# Fitting a minibinder sheet against a helical bundle

The chemical problem at this site is to cover a helical surface where isoleucine, leucine and proline lie close to arginines, histidines and acids. Nonpolar groups generally benefit from burial, while charged groups need water or a partner. The target is a three-helix bundle dimerization domain-containing protein from Mycobacteriales, and the binder is a 93-residue miniprotein that meets it mainly through β-strands.

Target: MDAPRTAFAVDELDAISRTLTARFPDIDPGEVRRVVDDTYRHIAAGARISAHLIPLTLHRAREVLAGSTAAR

Starting binder: SNKGVVALAQFKSKKMTVNIAYDVKESVLMVAEMYKDKKGKIVILIDQELKLKTAESVIKYVEKLLKDLKKKDPELKVIELNIEELEEKMKQQ

Folding the sequences together gives this model.
Amino acid sequence: MDAPRTAFAVDELDAISRTLTARFPDIDPGEVRRVVDDTYRHIAAGARISAHLIPLTLHRAREVLAGSTAAR
Amino acid sequence: SNKGVVALAQFKSKKMTVNIAYDVKESVLMVAEMYKDKKGKIVILIDQELKLKTAESVIKYVEKLLKDLKKKDPELKVIELNIEELEEKMKQQ
């Protein structure tokens, strides 16, 4: 039984957040999740929610987090 | 910005989803291979970013990836493969 498409997208964003939390151990996991969610919302604002946006969200959120550690 | 980003491919089975995007400006192929564990939790197994500068190289990589993944999961289906959009957007740069 497949979950609804919106619930599936939520699960994928959670997976992105866990992946990036592991890569940026010095950043609070709550802040990683906020950046992931904000990045996805920005990317999806003019588009339908789709699983193909997941690799893009991962890429863009990684860039934000990398810039955040560099600034501090 | 999403300009110049191609929603290139999605492959799917009961166990696995693979999403592929390509950024024409950065010449970067972005691959996420996702799997559900036995608790139903999504795990990203592969998070690849590859610099590939021609449509030919992108297409060859994606086709090889599909072939290799079907060996592991023969029920993997192509849900989306947007070769024409890739070629059109790469011609415009």

All structures and binding effects here are computed, not measured. Each mutant is made from, and compared with, the baseline, meaning the best design so far. Residues belong to the binder unless marked as the target's.

## Strand 1 and the edges of the site

The first mutant combines A7P and I46K. A7 rests against target H52, while I46 has no lasting contact. Computed binding is about unchanged, so neither is kept. P7 still meets the histidine, K46 finds no partner, and M34 gains contact with target I54.

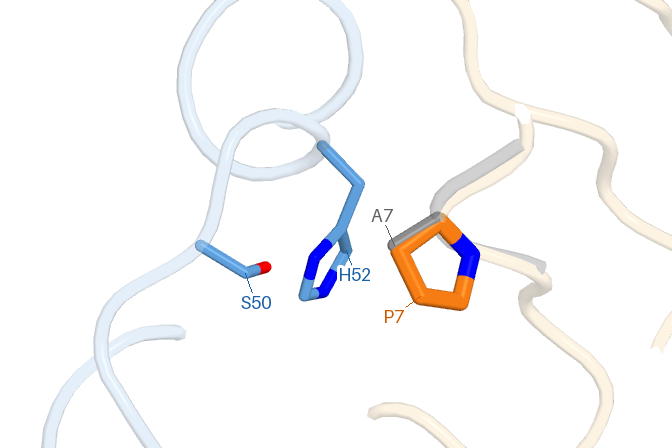
A7P beside target S50 and H52, with the old side chain gray, the new one orange and target residues blue. These views use one predicted model apiece and draw its polar contacts as dashes; only those that persist from model to model count as bonds in the text.

Next come Q10M and I20Y, at residues that graze target A51 and P55, respectively. The model sees little difference. M10 settles against target A51 and M34 reaches target I54, but Y20 makes no steady contact. The added packing apparently counts for little.

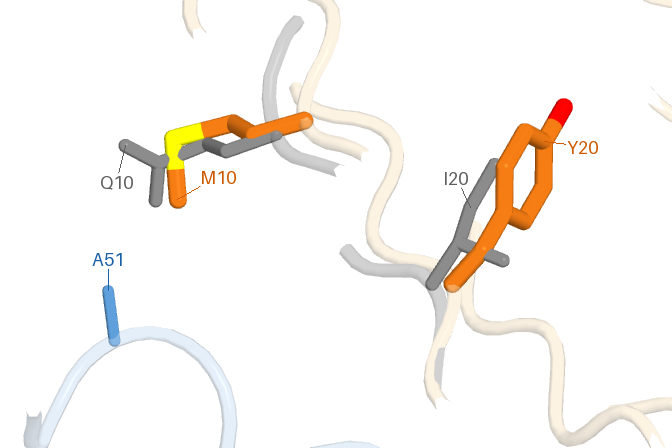
Q10M and I20Y with target A51.

S1D alters a loop residue whose backbone hydrogen-bonds to target R60. Alongside it, D47Y replaces an aspartate that touches target L58 and forms salt bridges with target R23 and R62. Computed binding holds level. The backbone bond survives, and Y47 lies against target P55 and L58, so new packing may offset the lost charge pairs.

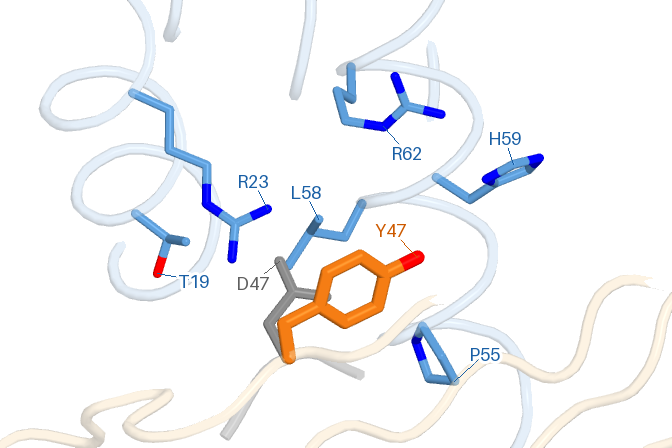
D47Y among target R23, P55, L58 and R62.

K41A and I42Q act on strand 4. K41 sits near the like charge of target R18, while I42 contacts target D11, E12 and A15 and hydrogen-bonds to that arginine through its backbone. The pair is computed to be neutral. Q42 keeps the backbone bond but packs only against target D11, a loss that reduced repulsion could balance.

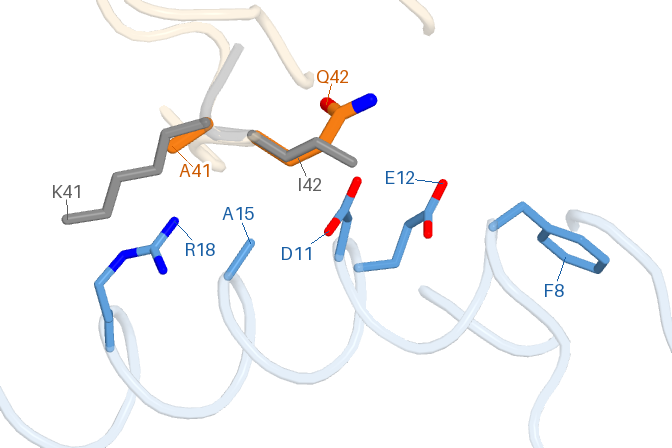
K41A and I42Q near target D11, E12, A15 and R18.

## Around target P55 and its flanks

N19K is paired with M30L. N19 touches target A51 and P55 and hydrogen-bonds to the alanine's backbone, and M30 covers target P55, L56 and H59. By the model, this mutant is about as likely to bind as the baseline. K19 forms a salt bridge with target E12 and still touches the proline, while I44 picks up target L58. L30 keeps methionine's partners, suggesting that another aliphatic side chain can serve here.

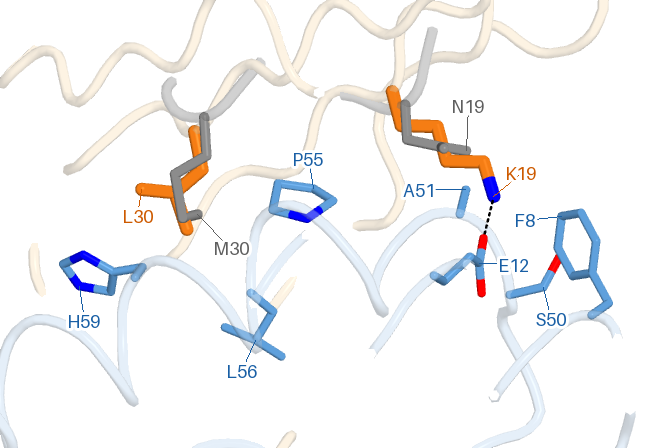
N19K and M30L with target E12, A51, P55, L56 and H59.

N2R replaces a loop residue hydrogen-bonded to the backbone of target I43, and A7Q revisits the contact with target H52. Computed binding hardly moves. R2 trades the bond for packing against target I43, L53 and L56, perhaps an even exchange. Q7 stays on the histidine, and M34 gains target I54.

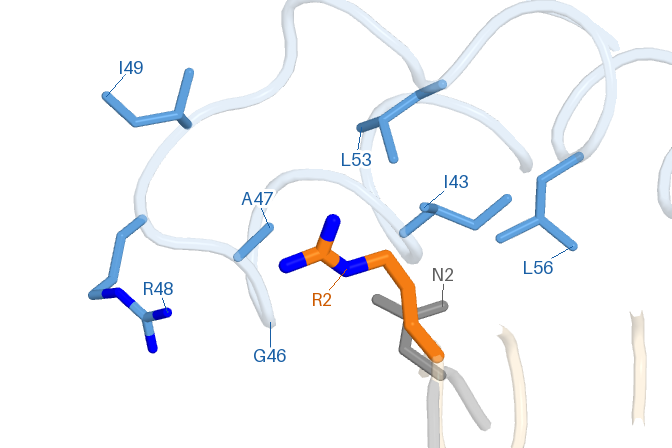
N2R near target I43, L53 and L56.

M34L changes a residue that skims target E12 and I54, while K41E reverses the charge beside target R18. The computed effect is negligible. L34 only brushes target E12, and E41 forms no salt bridge, which may be why the reversal brings so little.

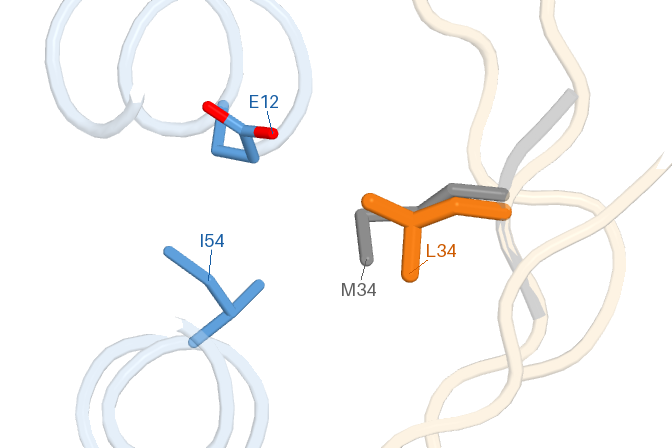
M34L with target E12 and I54.

On strand 3, A32K comes with K36D. A32 scarcely reaches target P55, and K36 has no regular partner. Computed binding goes down sharply, and the model cannot place the binder reliably. One plausible cause is the cost of burying lysine's charge against a nonpolar patch, although K36D may contribute.

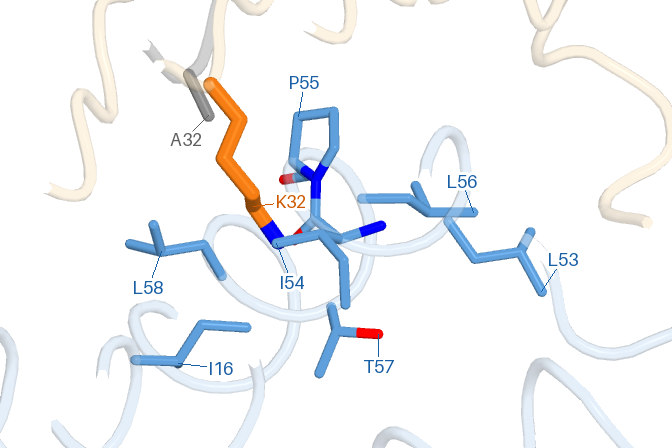
A32K laid onto the earlier design's pose, near target I54, P55 and L58.

A7P returns, now with A32L. The two original alanines touch target H52 and, faintly, target P55. This pair is computed to be strongly favorable and replaces the starting design as the baseline. P7 keeps the histidine contact, and L32 packs against target I54 and P55. Leucine probably fills nonpolar space that alanine leaves open. The earlier neutral mutant containing A7P supports that reading, but neither replacement is tested alone.

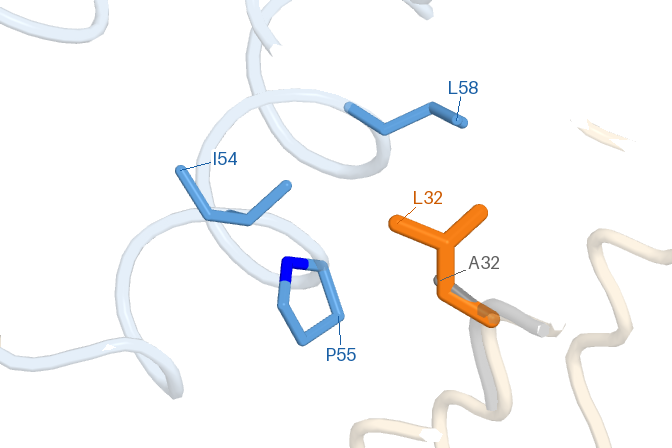
A32L beside target I54, P55 and L58.

## Around target H59, and outside the interface

E49I is combined with E80L. E49 lies against target H59, hydrogen-bonds to it and forms a salt bridge with target R62, whereas E80 has no stable target contact. The mutant is far less likely to bind, by the model. No dependable complex emerges. Isoleucine cannot make the polar bonds of E49, a likely cost, though an effect of E80L cannot be excluded.

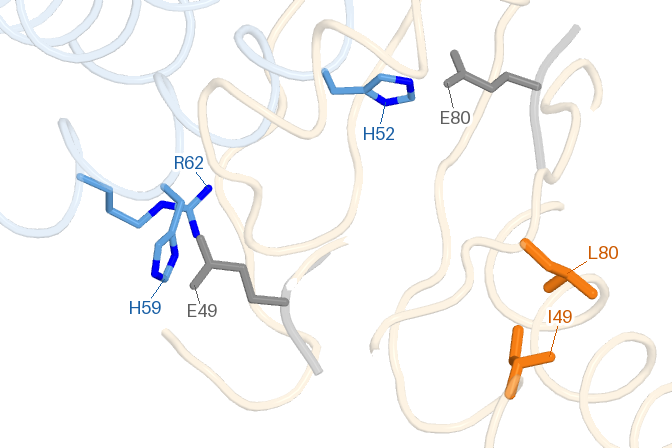
E49I and E80L laid onto the earlier design's pose, with target H52, H59 and R62.

N19F and E49F put aromatic rings where N19 meets target A51 and P55 and where E49 engages target H59 and R62. Computed binding goes down. F19 adds target I54, F49 lies against target L58, H59 and R62, and V5 reaches target H52. However, the polar bonds at position 49 vanish, and E26 loses both its hydrogen bond to target H59 and its proximity to the like charge of target E63. Extra packing seems not to repay the lost bonds.

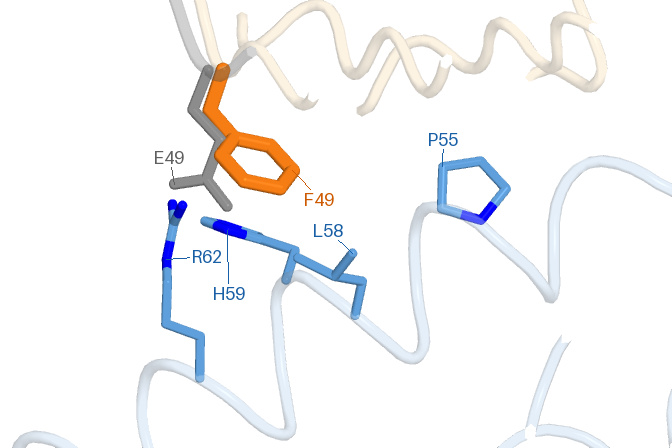
E49F among target P55, L58, H59 and R62.

V5I enlarges a valine resting on target L56, and E80Q neutralizes an acid outside the interface. The prediction stays essentially the same, and neither is retained. I5 touches the same leucine and Q80 has no partner, so the extra carbon appears to offer little.

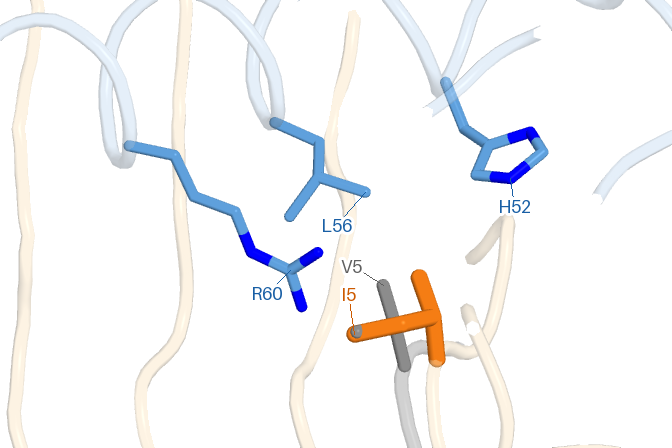
V5I near target H52, L56 and R60.

Y35E and I46K place charges at two positions with no persistent target contact. Computed binding goes up, and both join A7P and A32L in the baseline. Neither new residue engages the target steadily, so the contacts do not explain the gain. I46K appears earlier in a neutral mutant, but the different background prevents crediting Y35E alone.

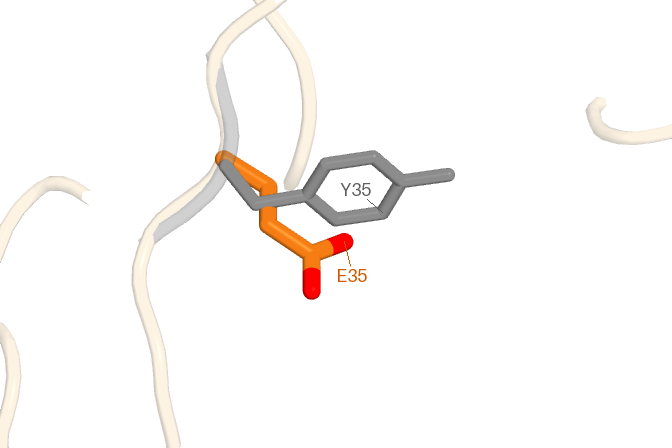
Y35E, with no target residue close enough to be drawn.

## The face of strands 2 to 4

A21F enlarges an alanine lying lightly against target H52 and P55, while M30Q changes the residue covering target P55, L56 and H59. The combination is computed to be highly unfavorable, with no trustworthy bound arrangement. Phenylalanine may crowd the interface, glutamine's amide may suit the nonpolar patch poorly, or both.

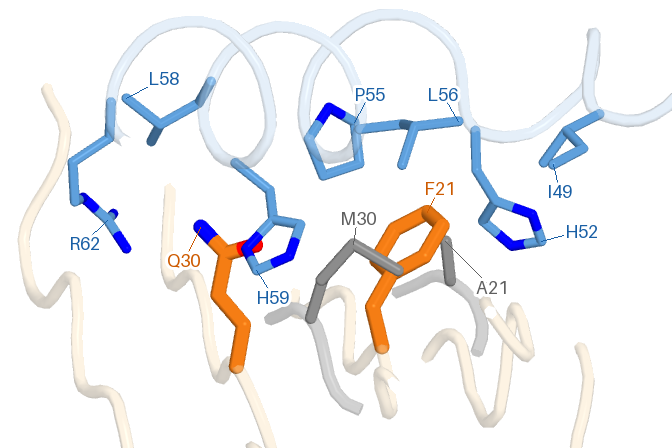
A21F and M30Q with target H52, P55, L56 and H59.

M34F is tried with E49Q. In this baseline M34 contacts target E12, and E49 still bonds to target H59 and R62. Computed binding falls steeply. F34 keeps its contact. Q49 still touches the histidine but no longer hydrogen-bonds to it, and the salt bridge to the arginine becomes a hydrogen bond. Since glutamine is close to glutamate in size, the charge may be what matters, although the bulk of F34 could also cost something.

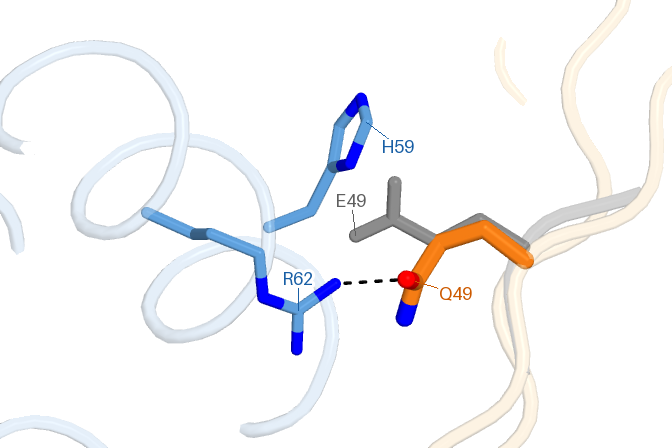
E49Q beside target H59 and R62.

A21E puts an acid at the light contact with target H52 and P55, and E49G removes the side chain that engages target H59 and R62. By the model, binding becomes much less likely, and the binder's placement is uncertain. Glycine cannot supply those bonds and generally destabilizes strands, while E21 may bury a charge.

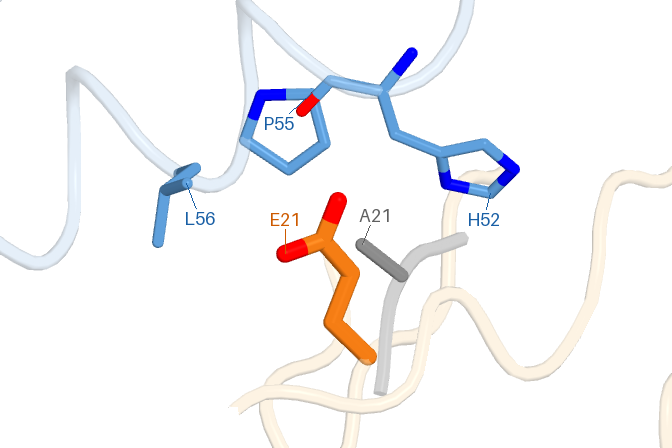
A21E near target H52, P55 and L56.

A21Q changes that same alanine, together with L32Y at the leucine covering target I54 and P55. Computed binding drops a long way, leaving no reliable structure to inspect. Both replacements add bulk and polarity around the target proline, where there may be little room for either.

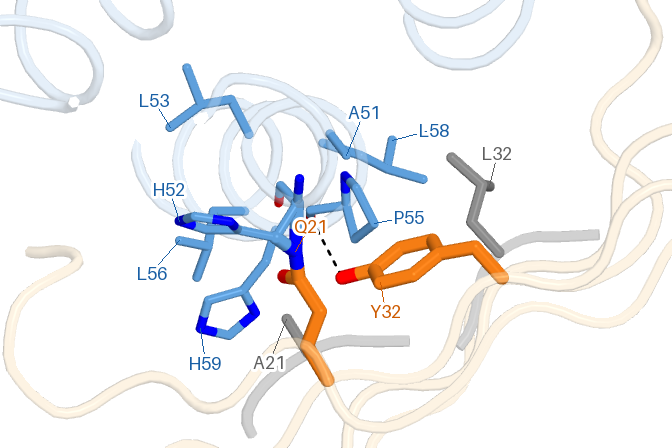
A21Q and L32Y with target H52, P55, L56 and L58.

N19L and I44Q replace an asparagine touching target A51 and P55 and an isoleucine resting on target A15 and I16. The result is computed to be unfavorable. L19 adds target I54, but Q44 loses steady contact, and L45 takes over target A15 and I16. This suggests that strand 4 rearranges to keep the patch covered, at some cost, though N19L may share responsibility.

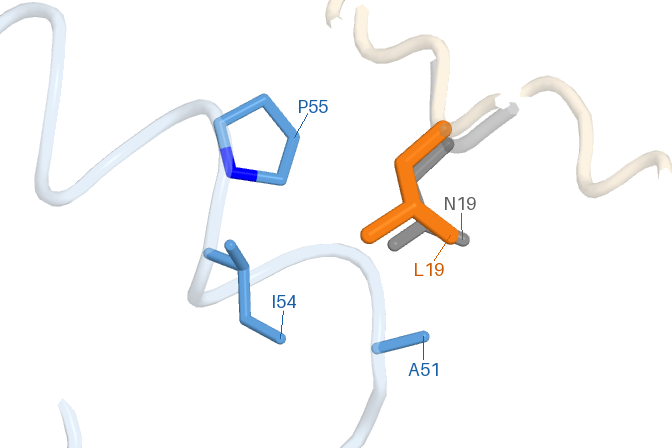
N19L beside target A51, I54 and P55.

## The whole interface

The best design carries A7P, A32L, Y35E and I46K. Its predicted binding is far better than that of the starting binder, and its interface is modelled with moderate confidence.

Final binder: SNKGVVPLAQFKSKKMTVNIAYDVKESVLMVLEMEKDKKGKIVILKDQELKLKTAESVIKYVEKLLKDLKKKDPELKVIELNIEELEEKMKQQ

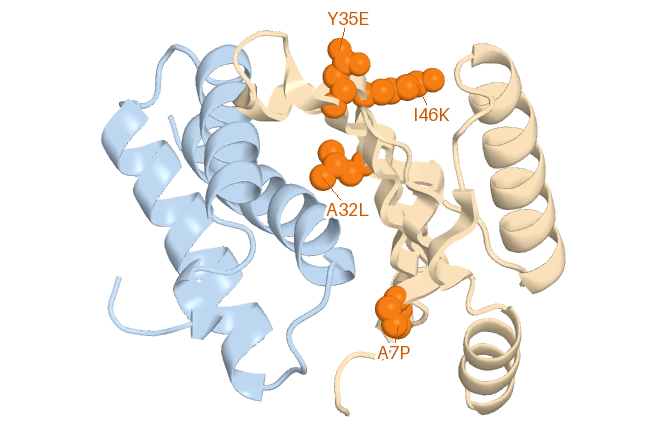
The final complex, with the target pale blue, the binder pale orange and side chains that differ from the start as orange spheres.

The predictions favor an aliphatic center: leucine at binder position 32 against target I54 and P55, methionine or leucine at 30 over target P55, L56 and H59, and isoleucine at 44 on target A15 and I16. Beside it, they favor a small alanine at 21 and glutamate at 49 to pair with target H59 and R62. Every mutant altering either of those two positions lowers computed binding, though always with a second replacement present.

Around this center, V5 and P7 supply packing, D23 pairs with target R60, and the backbone of I42 bonds to target R18. Positions 2, 7, 41 and 47 appear tolerant, and the charged pair E35 and K46 is favored for reasons the contacts leave open. The model argues against charged or bulky aromatic residues at 21 and 32, polar amides at 30 and 44, and giving up the carboxylate at 49 for more nonpolar contact.